# Designing an antibody Fv against an Enterococcus leucine-rich repeat protein

The target is a leucine-rich repeat domain-containing protein from Enterococcus, possibly just one domain of it.

Target sequence: MNTELENILTSEIDPLVSTFITRVVEPENQTAIQIKDRNLERCLKEHFGLSENEPITDKHMESLIVLDVSNQEIADLSGMEHAKNIENFRFNNNRVSDLSPLGELPNIKIIGADSNQISSLETLKDCPFT

Starting Fv, numbered sequentially along each chain: VH: QVQLQHSGGGLEQPGGSLRISCAASGFTIENYKMSWVRQAPGKGLQWVSTIIIPIDGIHYADSVRGRFTVSRDTSKNMVYLQMNSLRVEDTALYYCVKDDYEDSFWGQGTLVTVSS VL: DIQMTQSPATLSVSPGETVTLSCRASQSVNSYLAWYRHKAGQAPMILVSGFLSRASGAPARFSGSGYGTEFTLTITSLQSEDFAVYYCLQYRGPLLTFGQGTKVEVK

Predicted structure:
Amino acid sequence: MNTELENILTSEIDPLVSTFITRVVEPENQTAIQIKDRNLERCLKEHFGLSENEPITDKHMESLIVLDVSNQEIADLSGMEHAKNIENFRFNNNRVSDLSPLGELPNIKIIGADSNQISSLETLKDCPFT
Amino acid sequence: QVQLQHSGGGLEQPGGSLRISCAASGFTIENYKMSWVRQAPGKGLQWVSTIIIPIDGIHYADSVRGRFTVSRDTSKNMVYLQMNSLRVEDTALYYCVKDDYEDSFWGQGTLVTVSS
Amino acid sequence: DIQMTQSPATLSVSPGETVTLSCRASQSVNSYLAWYRHKAGQAPMILVSGFLSRASGAPARFSGSGYGTEFTLTITSLQSEDFAVYYCLQYRGPLLTFGQGTKVEVK
């Protein structure tokens, strides 16, 4: 947000209007996604080659087709609902109990969820998997 | 039909520069990861660089970092590899690759030769 | 940096045999491992990918197994087109690494 923002500011636009324009423009391309579980966040940032200070965005999550976060001490899959194109997701040997983030993912073909704390597969009843 | 058409290969001297190109058809590159892979004469496959186009996530092998630059032009459906400060060991057949690891599409390759 | 080591370097076999190729990673790559066949004069062909599932269009005689650091590719009933060089590729994270290759040649 460098040259174009500077041009707006030098065009004698009201500073408050310029602030609103900048904010409206920013969210249109990518939206930062909160990943609540710190271990899941670390795994995703490793996958994408992101530093600790770089946000994971909806575009990052949409680019996921295959993801294996097994053996990572993950307890909370919140944020995975944004992986709208994911087909193969493995999270064996974690501490997950709530699968609701996966419930609306249309392309799931393979889930690896062994050795977790899951008591019900109801969320996944419409998903093809083994 | 997915096709990846290479161009721009040729002969250069050490220290020279060359840009090779990959024209994609049958899909739009905007939503995909594209990679460059090379094979030197008598050697195995070596990954060179990747661009994850939706996020402009760019990564390089150590052997080329700082010398090569990958880029894209989504309006032309093109991926480029700008190779600067060429070395003899950069001599290779260079492939452009669309790979989601369920299906993999490789171009025909373009030969880059670096020789005094 | 993850290093990939393939063994054997060369394998001399007859058509119709069953063979197993090995790939070892210097650190875990979970299931992020693919296998390619590369015949001289052709582009590489993906055989196994994802959670070691056979890739689209790959012949049924190819199968992969393994997780973490140790992986195998099994080829049952070798055909003439299978005399080629085979590569494993790790794709965990943003930096990719090929193994050095295994050449499968006719005895």

Every structure and every effect on binding here is a computed prediction, not a measurement.

## Step 1: VH E102Y

Problem: Could VH E102Y, in CDR-H3, boost the predicted affinity of the starting design?

Solution: Yes, it is predicted to boost binding by a large margin. VH E102 sits close to target E87, pairing two negative charges. The tyrosine instead hydrogen bonds to E87 and packs against target I65 and V66. The pose shifts, and VH Y101 also comes to rest on V66. Relief of repulsion and new hydrophobic packing probably both contribute. This design becomes the running best.

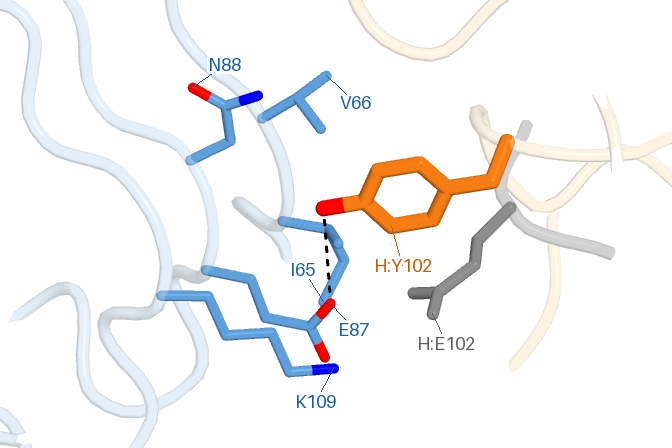
VH E102Y near target I65, V66 and E87, with the old side chain in gray, the new one in orange and target residues in blue. These views use one predicted model apiece and draw its polar contacts as dashes; the text follows the consensus of the predictions, so the two can differ.

## Step 2: VL Y32I

Problem: Imagine a binder that differs from the running best only by VL Y32I, in CDR-L1. How would its affinity compare?

Solution: Its predicted affinity is far lower. VL Y32 lies against target D68 and hydrogen bonds to its backbone, whereas the shorter, nonpolar isoleucine only grazes it. VL N30 also loses its bond to that backbone, VL F51 loses target L67, and VH Y102 loses target I65. The tyrosine seems to steady much of the interface, and it stays.

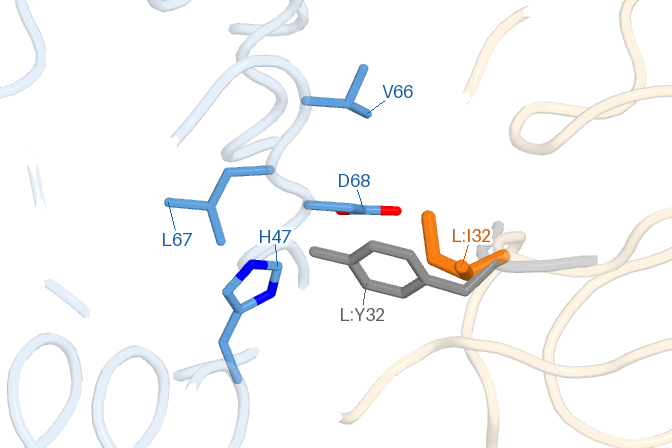
VL Y32I beside target H47, V66, L67 and D68.

## Step 3: VL S31A

Problem: Does VL S31A, in CDR-L1, weaken or strengthen binding?

Solution: Neither; predicted binding is steady. VL S31 hydrogen bonds to target D68 through both its backbone and its hydroxyl. Alanine keeps the backbone bond, and framework residue VL Y67 gains packing against D68. The hydroxyl appears dispensable, or its loss is offset. The running best keeps serine.

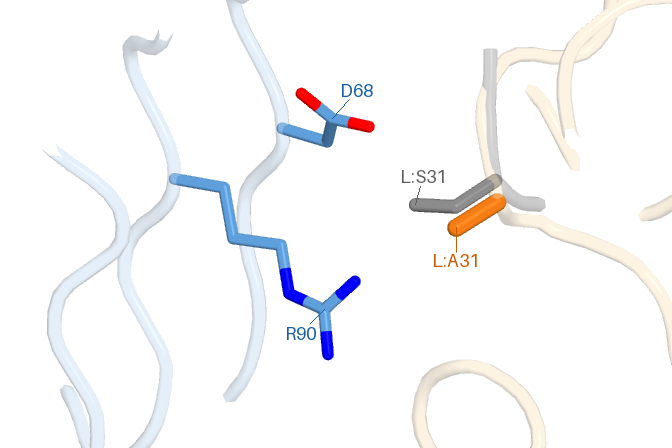
VL S31A with target D68 and R90.

## Step 4: VL N30L

Problem: Is the VL N30L variant, altered in CDR-L1, worse at binding than the running best?

Solution: No, it is predicted to be better. VL N30 packs against target D68 and hydrogen bonds to its backbone. Leucine retains only the packing, and VL Y67 loses its own hydrogen bond to D68. These contacts do not explain the gain, though leucine may be cheaper to bury than a polar amide. The change is carried forward.

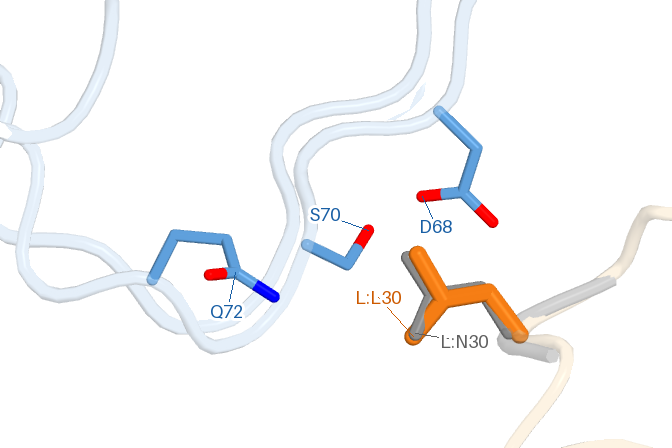
VL N30L near target D68, S70 and Q72.

## Step 5: VH I52Y

Problem: Could VH I52Y, in CDR-H2, boost affinity for the target?

Solution: No, binding is expected to stay level. VH I52 has no lasting contact with the target. The longer tyrosine reaches target S63, resting against it and hydrogen bonding to its backbone. A new hydrogen bond need not pay off, since it often just replaces one to water. Isoleucine stays.

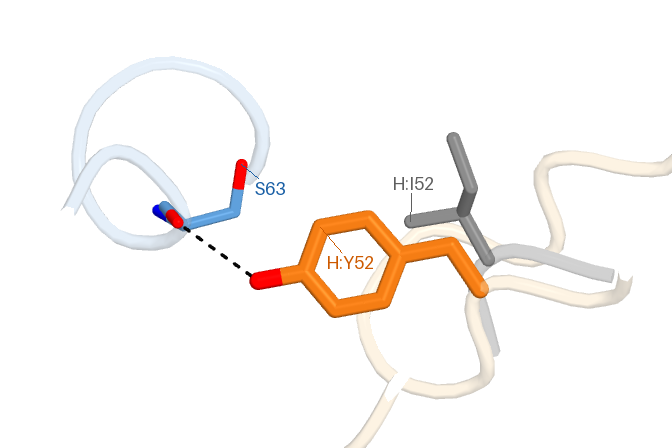
VH I52Y beside target S63.

## Step 6: VH K33A

Problem: Suppose the only difference from the running best is VH K33A, in CDR-H1. How would affinity compare?

Solution: It is predicted to be far lower. Neither lysine nor alanine makes a consistent contact with the target, so the contacts leave this unexplained. The lysine might support neighbouring binder loops, or its charge might suit an acidic target from a distance. VH K33 is retained.

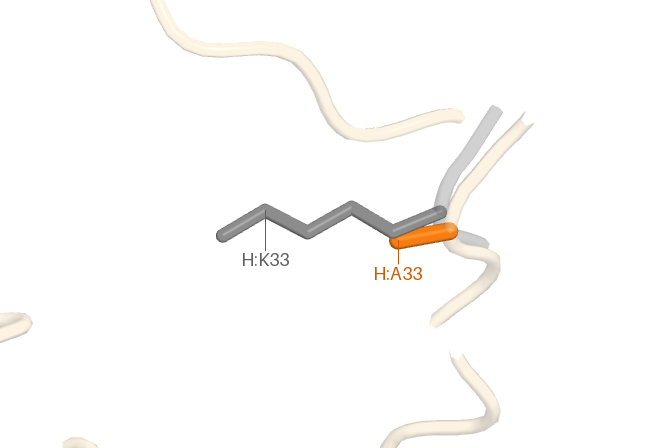
VH K33A, with no target residue close enough to be drawn.

## Step 7: VL Y91T

Problem: Does VL Y91T, in CDR-L3, weaken or strengthen binding?

Solution: Neither; modelled binding holds steady. VL Y91 has no persistent contact with the target, and the smaller threonine makes none either. The ring does not seem to be needed for the interface, but removing it gains nothing, so the running best is unchanged.

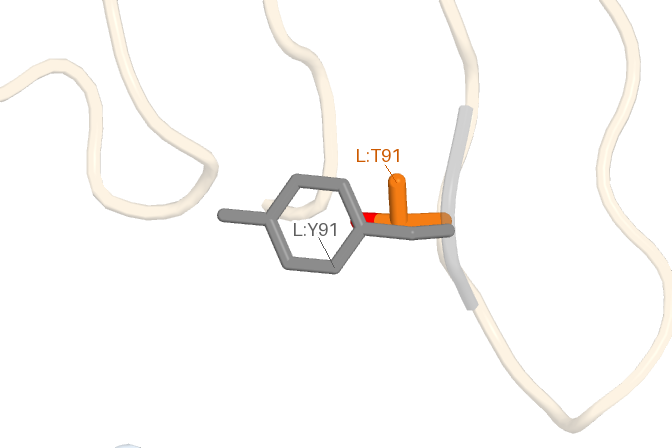
VL Y91T, with no target residue near enough to show.

## Step 8: VL F51Y

Problem: Is the VL F51Y variant, altered in CDR-L2, a worse binder than the running best?

Solution: Yes, it is predicted to be worse. VL F51 lies across the target's strands, touching V66, L67, D68, N88 and R90. With tyrosine the pose shifts, and only the contacts with N88 and R90 survive. The added hydroxyl probably fits poorly where the ring sits snugly, and it finds no hydrogen-bond partner on the target. Phenylalanine stays.

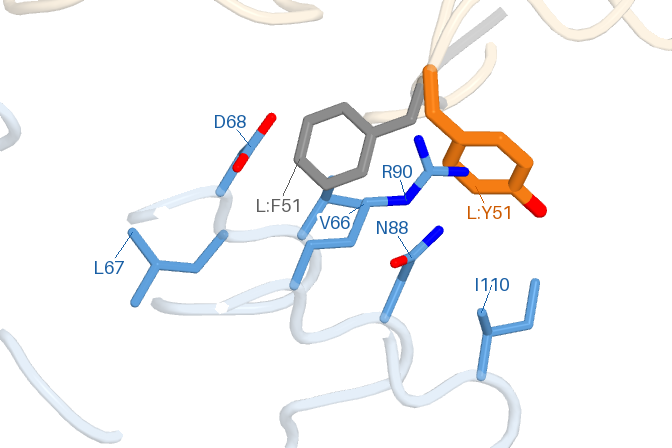
VL F51Y among target V66, L67, D68, N88, R90 and I110.

## Step 9: VL Y32W

Problem: Could VL Y32W, in CDR-L1, boost affinity for the target?

Solution: No, it is predicted to reduce binding sharply. Tryptophan spreads over target H47, V66, L67 and D68, more than tyrosine touches, but it loses the hydrogen bond to the D68 backbone. Isoleucine loses the same bond in step 2. Together they suggest that this site needs tyrosine's precisely placed hydroxyl, which extra packing cannot replace. VL Y32 remains.

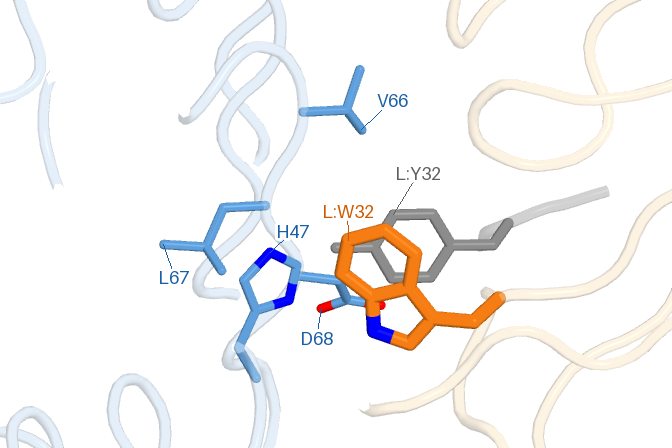
VL Y32W with target H47, V66, L67 and D68.

## Step 10: VH Y101T

Problem: Picture the running best with just VH Y101T, in CDR-H3. How would its affinity compare?

Solution: Predicted affinity is roughly unchanged. VH Y101 rests on target I65, and threonine touches both I65 and V66. Elsewhere, VL S31 gains a hydrogen bond to target R90, and VL Y67 regains one to target D68. A small side chain apparently serves here as well as a ring, although those extra bonds could mask a loss. The change is not kept.

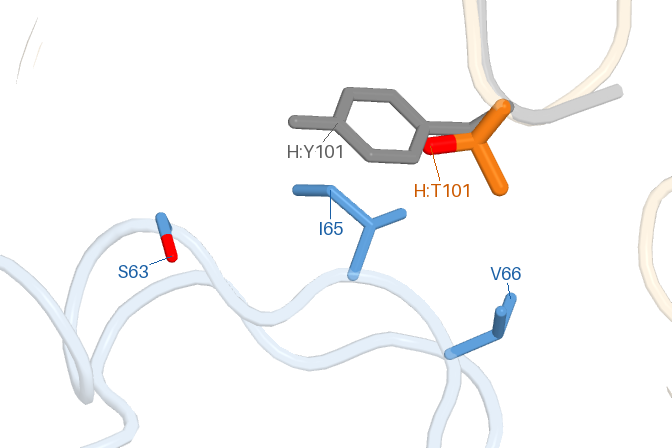
VH Y101T near target S63, I65 and V66.

## Step 11: VH Y101W

Problem: Does VH Y101W, at the same position, weaken or strengthen binding?

Solution: Neither; binding is expected to stay about the same. Tryptophan extends the packing from target I65 to V66, as threonine does. Three side chains of very different shape and size fare alike, which suggests that this position has room to spare and gains little from bulk. Tyrosine stays.

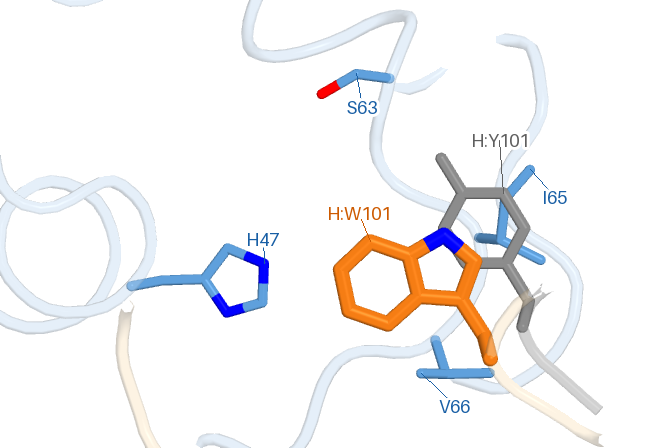
VH Y101W near target H47, S63, I65 and V66.

## Step 12: VL L30R

Problem: Is the VL L30R variant, altered in CDR-L1, worse at binding than the running best?

Solution: Yes, it is predicted to be far worse. VL L30 packs against target D68. Arginine leaves that contact, forms a salt bridge with target E46, and both packs against and hydrogen bonds to target Q72, but it also comes near the positive charge of target R42.

The pose shifts. VH P54 gains contact with target S63, and VH Y101 packs against and hydrogen bonds to target H47. However, VH Y101 and VH Y102 both lose target I65, and VH Y102 loses its bond to target E87. The new contacts probably cannot repay the repulsion and the disrupted CDR-H3 site. Leucine is retained.

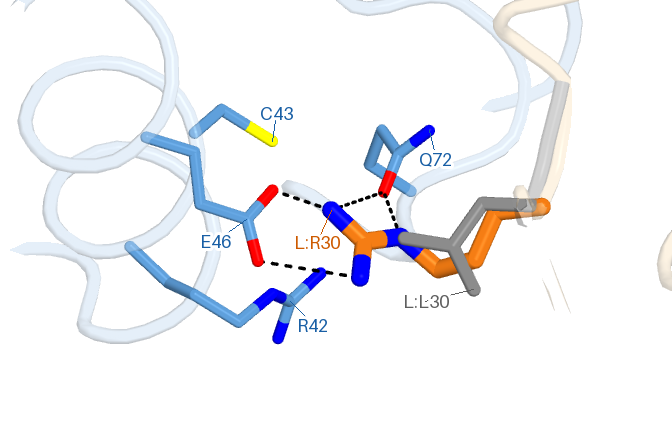
VL L30R with target R42, C43, E46 and Q72, showing the old binder laid onto the new pose.

## Step 13: VH P54Q

Problem: Could VH P54Q, in CDR-H2, boost affinity for the target?

Solution: Yes, it is expected to boost binding. VH P54 only brushes target K59, while the longer glutamine packs against S63 in the same helical stretch. Reaching S63 brings no gain in step 5, so that contact may not be the whole explanation; replacing a rigid proline may also let the loop settle. The change joins the running best.

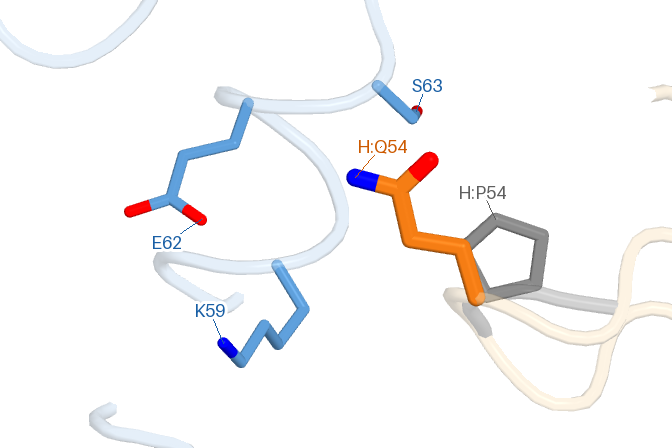
VH P54Q beside target K59, E62 and S63.

## Step 14: VH Y102D

Problem: Imagine a binder that differs from the running best only by VH Y102D, in CDR-H3. How would its affinity compare?

Solution: Its predicted affinity is far lower. VH Y102 covers target I65 and V66 and hydrogen bonds to E87, and aspartate keeps none of these contacts. Like the original glutamate, it is a likely mismatch for a hydrophobic patch bordered by an acid. Tyrosine stays.

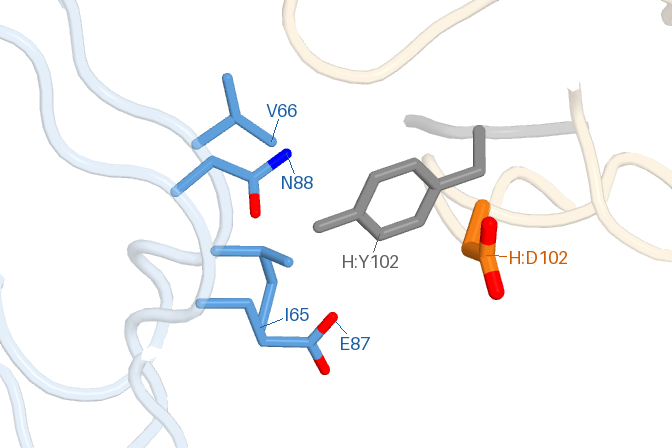
VH Y102D with target I65, V66, E87 and N88.

## Step 15: VL S53T

Problem: Does VL S53T, in CDR-L2, weaken or strengthen binding?

Solution: Neither; computed binding is steady. Neither serine nor threonine engages the target consistently, so the extra methyl group presumably has nothing to act on. Serine is kept.

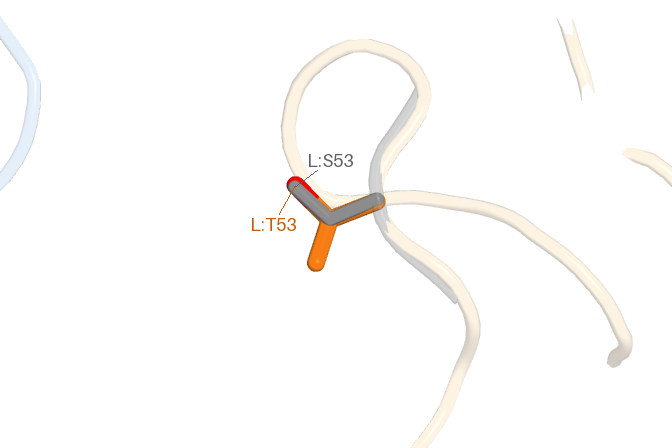
VL S53T, with no target residue within drawing range.

## The best design

The best design carries VH E102Y, VL N30L and VH P54Q. It is predicted to bind far better than the start, and its interface is modelled with confidence.

Final sequence: VH: QVQLQHSGGGLEQPGGSLRISCAASGFTIENYKMSWVRQAPGKGLQWVSTIIIQIDGIHYADSVRGRFTVSRDTSKNMVYLQMNSLRVEDTALYYCVKDDYYDSFWGQGTLVTVSS VL: DIQMTQSPATLSVSPGETVTLSCRASQSVLSYLAWYRHKAGQAPMILVSGFLSRASGAPARFSGSGYGTEFTLTITSLQSEDFAVYYCLQYRGPLLTFGQGTKVEVK

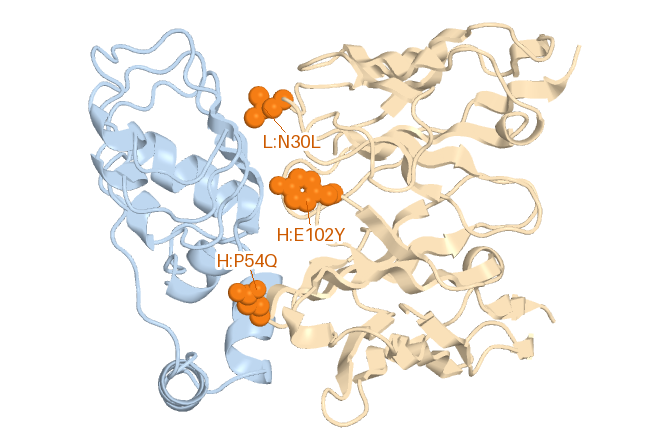
The whole final complex, with the target in pale blue, the binder in pale orange and the side chains that differ from the start as orange spheres.

## What this target wants from a binder

The predictions favor two main anchors. At target I65, V66 and E87, they favor tyrosine at VH 102, with a ring for the hydrophobic pair and a hydroxyl for the acid. Around target D68, they favor tyrosine at VL 32 to bond to the backbone, phenylalanine at VL 51 to lie across the strands, and leucine at VL 30.

On the helical side, they favor glutamine over proline at VH 54, against target S63. VH I55 packs against target F48, K59 and H60, and VL P94 against target G49, though neither is varied here. VH K33 is worth keeping despite its lack of steady contact. VH 52, VH 101, VL 31, VL 53 and VL 91 tolerate the substitutions tried.

The predictions argue against an acid at VH 102, arginine at VL 30, a hydroxyl on the VL 51 ring, and trading the VL Y32 hydrogen bond for hydrophobic contact. They also give no reliable reward for simply adding contacts, least of all when an anchor is disturbed.